# Designing a minibinder for a TfoX N-terminal domain protein

The target is a TfoX N-terminal domain-containing protein from Actinomycetes.

Target sequence: MTDRDRPGNQASLALLETLAARFSEDPLVESGTMFRSPGMKVGGKIFAFLGGGDRLIVKIPRHRAEAIIAAGEAEPVTMGTRTMKEWVAYPAVPDEPQETEQRWSRAVDEAYAYVKSLGSE

Starting binder: MSLGEKLAEIFIKHYSPKELREIYQNFKRTYDKNGGKINKKISDLLIIRISELEEKDEEAEEILKEFYLFDNQDFEQFLQLLEKYLQQQ

This is the structural model for those sequences.
Amino acid sequence: MTDRDRPGNQASLALLETLAARFSEDPLVESGTMFRSPGMKVGGKIFAFLGGGDRLIVKIPRHRAEAIIAAGEAEPVTMGTRTMKEWVAYPAVPDEPQETEQRWSRAVDEAYAYVKSLGSE
Amino acid sequence: MSLGEKLAEIFIKHYSPKELREIYQNFKRTYDKNGGKINKKISDLLIIRISELEEKDEEAEEILKEFYLFDNQDFEQFLQLLEKYLQQQ
């Protein structure tokens, strides 16, 4: 099986690039690669990156992370028995590119707003 | 200084010994189960942990800029330095 046959990998990268372009008017936003993970920063701080398993990993407030995990909309990011309190993972929805785009678009917007607010204080 | 040393220093600086021991044990277990190699889970968690440290220390930002150079030897050294520090605590 070639890289071309992997579901969603190239599509997930292309989607992240599309979402990053939505922030082109904010000079504080940078996109790039962090340890071979494509991602985005605002004010020098990471708010979203593409993690293993074609999952978009984003930083959001703890209360929101708990709510969307409980609702089944995102997955927790864990280290052993600990859950990262302000990070959640949005898997690509298999064979559902519009649903993936909608979820990831909302996720990056929320993470951007949160992380940008931390830098302005 | 190597990236492994820089990472160990900033982790030691900003995590309590108790929290650092939990982080070390999880990284060590994952690393050993993967045959002594970094995998995607380790890399995702490193990005998250370094990003959280950026809130406290500008040195973490510099480490993240160089992080594309970070390799398995750096991670091995990072673990060894954490282990040495924790044995003294």

Every structure and binding outcome here is a prediction drawn from a modeled interface, not a measurement.

## Step 1: L45H and I48Y

L45H with I48Y, compared with the starting binder, is predicted to reduce affinity sharply. Both positions lie in binder helix 3, where L45 rests on target M79 and I48 nestles among target F49, V77, M84 and W87. The variant cannot be placed reliably, perhaps because polar rings suit this hydrophobic patch poorly. The start remains the working design.

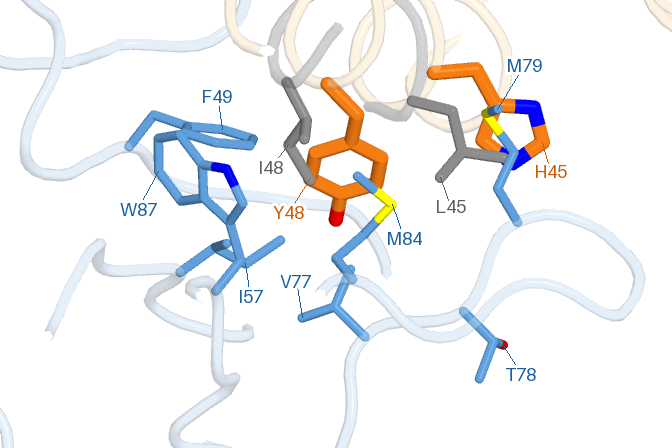
L45H and I48Y, with old side chains gray, new ones orange, and target residues including F49, M79 and W87 blue. In every panel, a dashed line is a polar contact in that particular model; the discussion ignores those that don't recur across predictions.

## Step 2: D44S

In the D44S variant, predicted recognition of the target is poorer. Binder D44, in helix 3, touches target F49, G51 and I57, hydrogen-bonds to the G52 backbone and forms a salt bridge with R55. Serine keeps only the F49 contact, probably because it is shorter and uncharged. D44 stays.

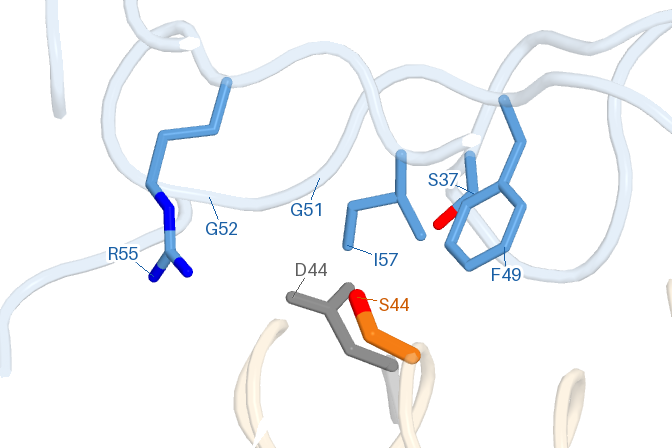
D44S beside target F49, G52, R55 and I57.

## Step 3: I48V and S51M

The I48V/S51M variant's modeled binding falls far below that of the working design. Valine shortens binder I48, while methionine lengthens S51, which sits against target I46 and W87. No dependable bound structure emerges, so a gap at one site and crowding at the other are only possibilities. Neither change is kept.

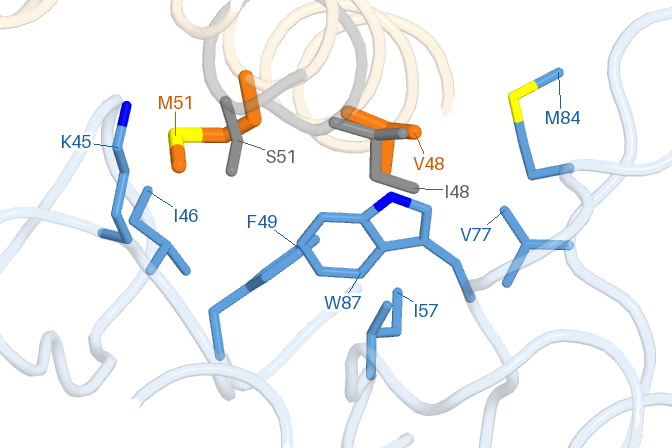
I48V and S51M near target I46, F49 and W87.

## Step 4: N26M

N26M is expected to weaken binding. In binder helix 2, both side chains lie against target M79. New polar contacts form elsewhere, but binder I48 loses target V77 and binder R49 loses target M84. These indirect losses may explain what the local contact does not. The change is dropped.

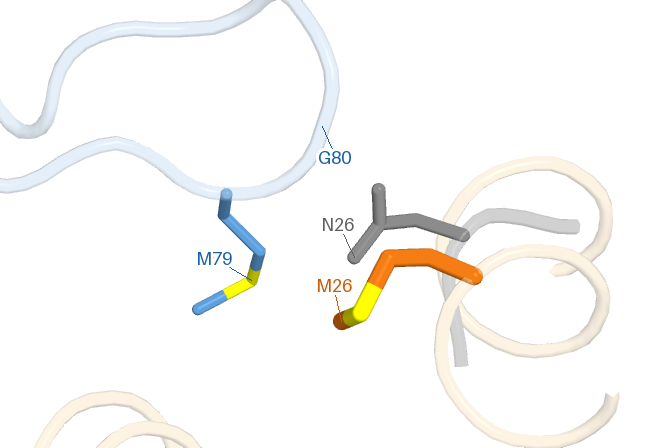
N26M beside target M79 and G80.

## Step 5: E52V

E52V, compared with the working design, is predicted to reduce affinity. Binder E52, in helix 3, hydrogen-bonds to target W87, which the nonpolar valine only grazes. Some packing against target M79 and M84 also disappears, so the lost bond may be only part of the cost. E52 stays.

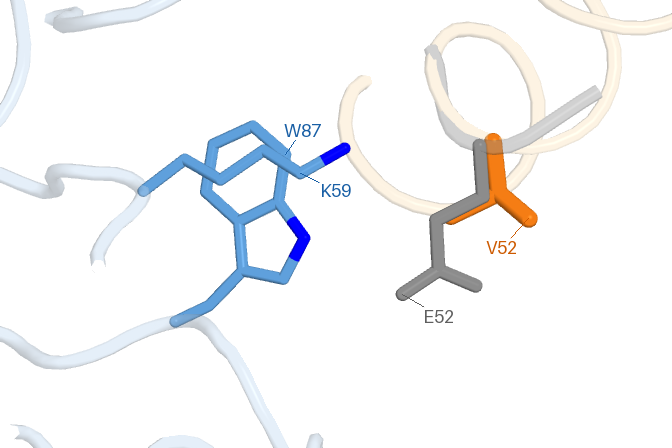
E52V beside target K59 and W87.

## Step 6: I23V and D44M

In the I23V/D44M variant, computed recognition is much poorer. Binder I23, in helix 2, originally touches target M79, and D44 makes polar contacts with target G52 and R55 that methionine cannot reproduce. That loss would agree with step 2, but without a trustworthy placement the cause is uncertain. Both changes are discarded.

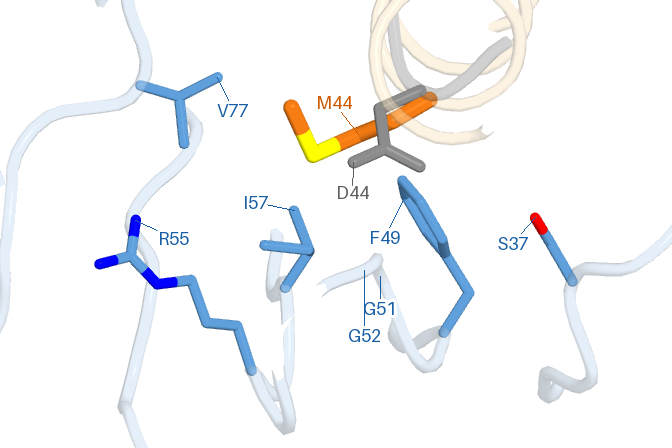
D44M among target F49, G52, R55 and I57.

## Step 7: E54Q

The E54Q variant's predicted binding outperforms the working design. Binder E54, in helix 3, bonds to target K45 through its own backbone. Glutamine lies against K45 and hydrogen-bonds to the target G44 backbone. Unlike a carboxylate, its amide can donate a hydrogen bond, which plausibly explains the gain. E54Q is carried forward.

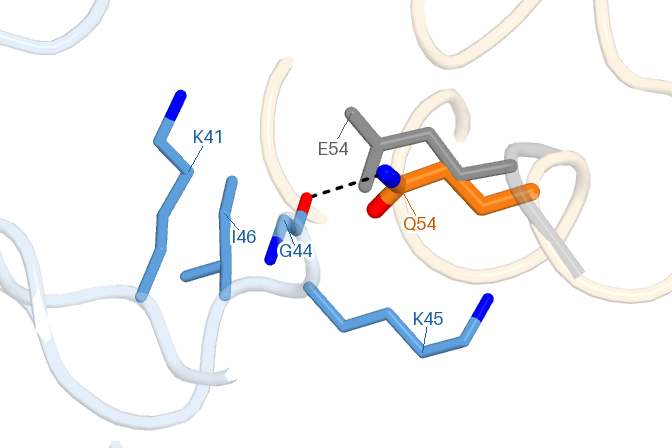
E54Q beside target G44, K45 and I46.

## Step 8: I38F and S43K

I38F with S43K is expected to weaken binding. Binder loop residue I38 touches target F35 and R36, whereas phenylalanine finds no lasting contact. In helix 3, lysine retains the contact of S43 with target F35 but brings positive charge near R36. Either effect could hurt, and neither change is kept.

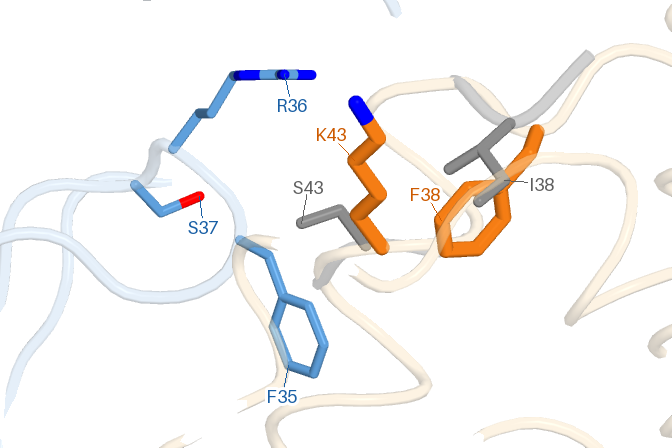
I38F and S43K near target F35 and R36.

## Step 9: N26F

N26F, compared with the working design, is predicted to enhance affinity. Phenylalanine gives up a hydrogen bond to the target G80 backbone and covers both M79 and G80. Binder F27 loses target M79, but binder K41 now bonds to the target T78 backbone and binder L45 reaches target M84. Since methionine fares worse here, the flat ring probably matters more than hydrophobicity alone. N26F joins the working design.

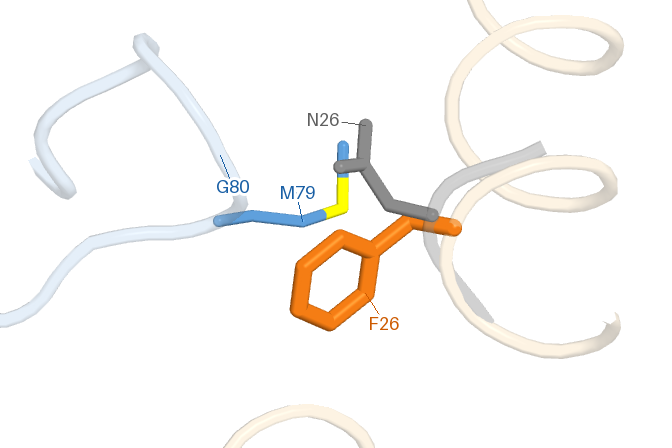
N26F beside target M79 and G80.

## Step 10: I48V and E52V

In the I48V/E52V variant, predicted recognition is far poorer. Binder V48 no longer reaches target V77, V52 loses the bond to target W87, and the new contacts of binder K41 and L45 vanish. E52V alone costs less on the starting binder, suggesting that the shorter residue at 48 adds to the damage. Both are dropped.

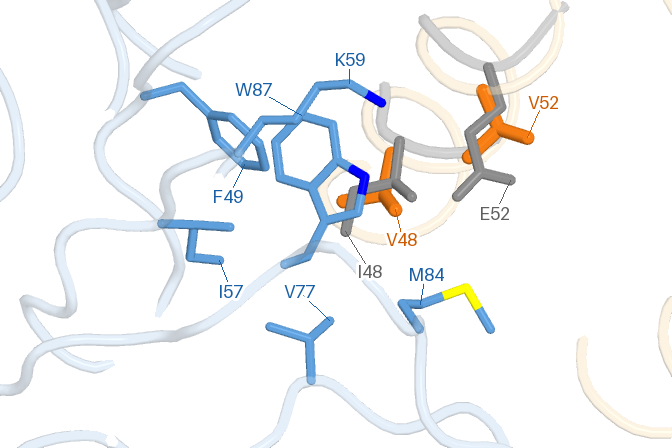
I48V and E52V near target F49, V77 and W87.

## Step 11: E61S and F67S

The E61S/F67S variant's modeled binding surpasses that of the working design. In binder helix 4, position 61 only brushes target G44 before and after. S67 still touches target F35 and adds a hydrogen bond to its backbone. Binder L46, I47 and I50 take over from I38 and S43 around F35, while binder E52 loses its bond to target W87. Removing the bulky ring may let F35 settle against helix 3, although neither change is tested alone. Both are carried forward.

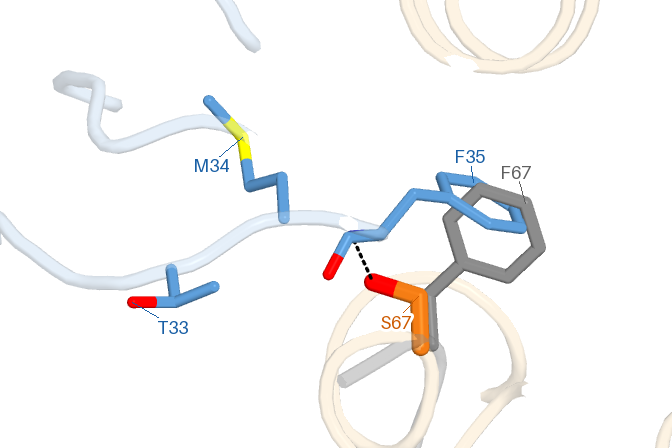
F67S beside target T33, M34 and F35.

## Step 12: I10V and K40Y

I10V with K40Y is expected to leave binding about as it is. Binder position 10, in helix 1, has no stable target contact either way. At 40, in helix 3, tyrosine stays against target G52 and trades a hydrogen bond with S37 for packing against D3, apparently an even exchange. The working design is unchanged.

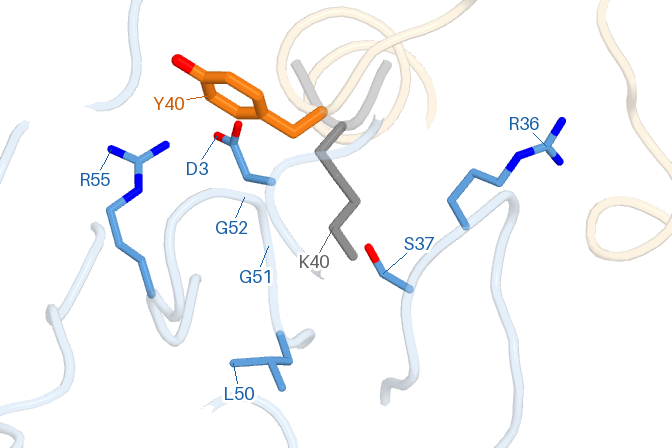
K40Y near target D3, S37 and G52.

## Step 13: E55D

E55D, compared with the working design, is predicted to preserve affinity. Binder E55, in helix 3, pairs with target K59 but lies near the like-charged E86. Aspartate pairs with target K45 instead, and relief from repulsion may offset contacts lost elsewhere, including the bond from binder S51 to target K59. E55 stays.

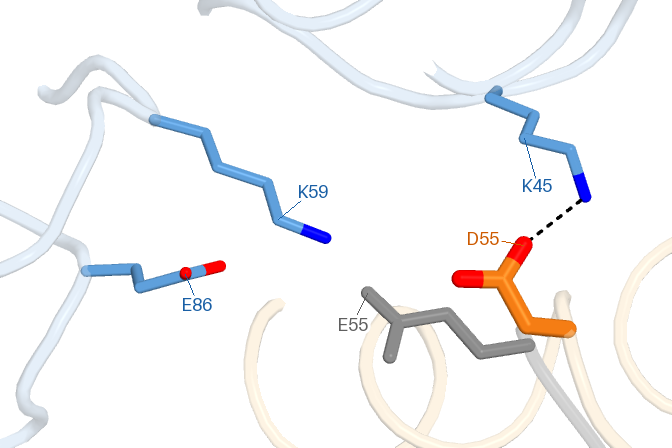
E55D among target K45, K59 and E86.

## Step 14: L46I and R49E

In the L46I/R49E variant, computed recognition is intact. Binder position 46 touches target F35 with either side chain. At 49, glutamate turns repulsion from target R82 into a salt bridge, but binder E22 loses its own bridge to R82 and packing against target M84 thins. Gains and losses seem to cancel, and neither change is adopted.

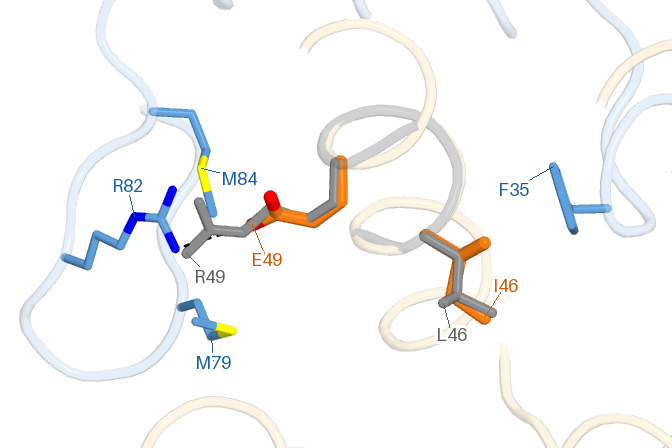
L46I and R49E near target F35, R82 and M84.

## Step 15: S51V

The S51V variant's predicted binding parallels the working design. Binder S51 hydrogen-bonds to target K59 and touches W87. Valine lies against target I46, K59 and W87, while binder Q54 loses some contacts. Added packing may compensate for the missing hydroxyl. S51 stays.

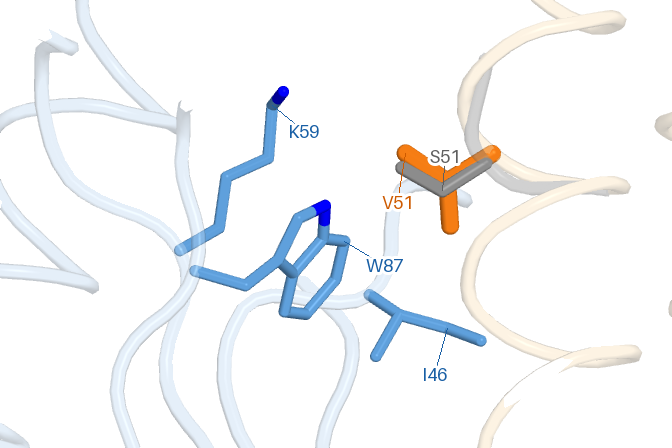
S51V among target I46, K59 and W87.

## Step 16: I48L

I48L is expected to leave binding essentially unchanged. Leucine keeps target F49, V77 and W87 and exchanges M84 for M79, which binder I23 and F26 release. A hydrophobic side chain of equal size appears to fill this site comparably. I48 is retained.

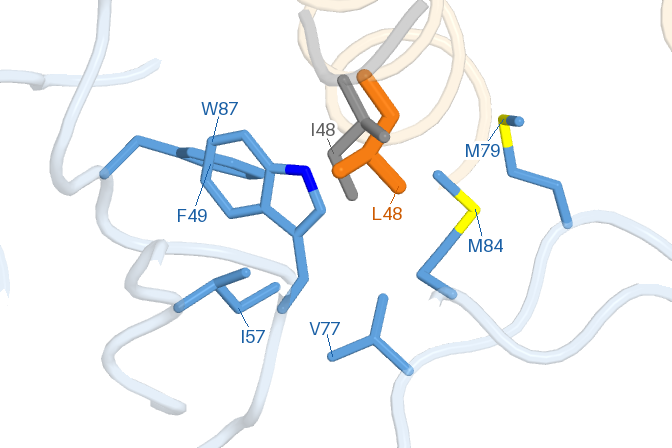
I48L among target F49, V77, M79 and W87.

## Step 17: S43M and L64D

S43M with L64D, compared with the working design, is predicted to preserve affinity. Methionine rests on target F35 and R36, which serine hardly reaches. In binder helix 4, L64 touches target M34, K41 and I46; aspartate loses M34 but forms a salt bridge with that lysine. These effects may balance, and the pair is set aside.

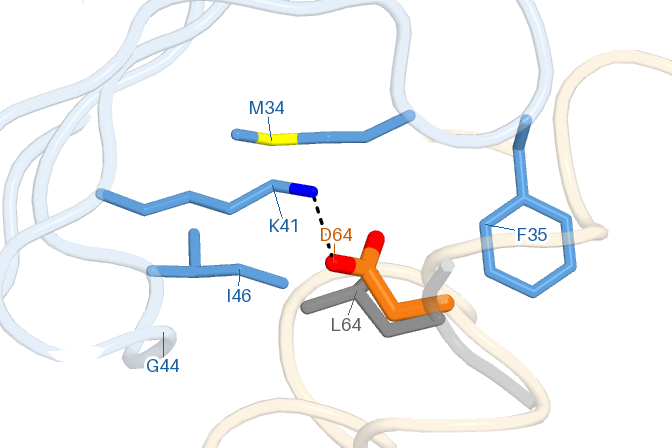
L64D near target M34, K41 and I46.

## Step 18: S51I and L64E

In the S51I/L64E variant, predicted recognition is poorer. Isoleucine loses the hydrogen bond to target K59, while glutamate pairs with target K41 but leaves target I46. Binder I47 also loses I46, and binder Q54 loses its bond to target G44. Extra bulk at 51 may shift helix 3, but the two changes cannot be separated. Neither is kept.

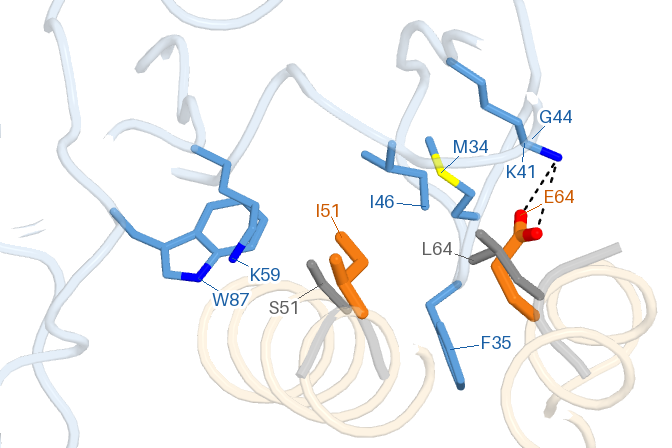
S51I and L64E near target K41, I46, K59 and W87.

## The final design and what the target wants

The best design comes from step 11 and carries N26F, E54Q, E61S and F67S. It is predicted to bind far better than the start, with a confidently modeled interface.

Final binder: MSLGEKLAEIFIKHYSPKELREIYQFFKRTYDKNGGKINKKISDLLIIRISELQEKDEEASEILKESYLFDNQDFEQFLQLLEKYLQQQ

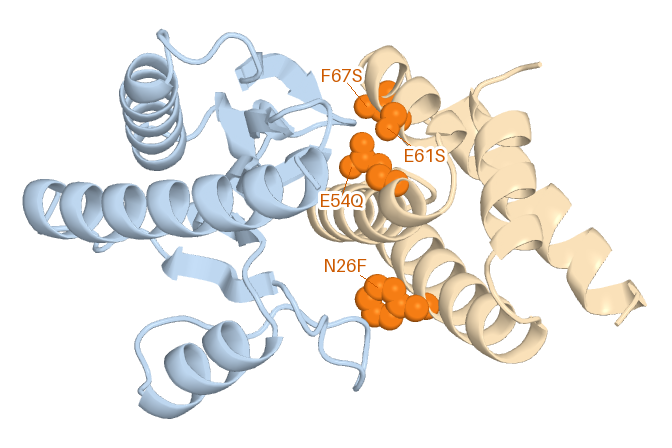
The final complex, with the target pale blue, the binder pale orange and side chains that differ from the start as orange spheres.

The predictions favor an interface built on binder helix 3. Position 48 suits isoleucine or leucine against target F49, V77 and W87. Position 44 suits aspartate, which bonds to the target G52 backbone, and position 54 favors glutamine, which reaches the backbone of target G44 and I46. Serine or valine fits at 51, glutamate is preferred to valine at 52, and either acidic residue at 55 finds a target lysine.

On the flanks, the predictions favor phenylalanine at binder 26 over target M79 and G80. They also favor serines at binder 61 and 67, tested only together, with binder L46, I47 and I50 gathered around target F35. A new salt bridge from binder 49 or 64 brings no predicted gain in the combinations tried.

The single changes to avoid are serine at 44, valine at 52 and methionine at 26. The largest predicted losses come from pairs that put valine or tyrosine at 48 or methionine at 44, so the predictions favor preserving the size and chemistry of these two central positions.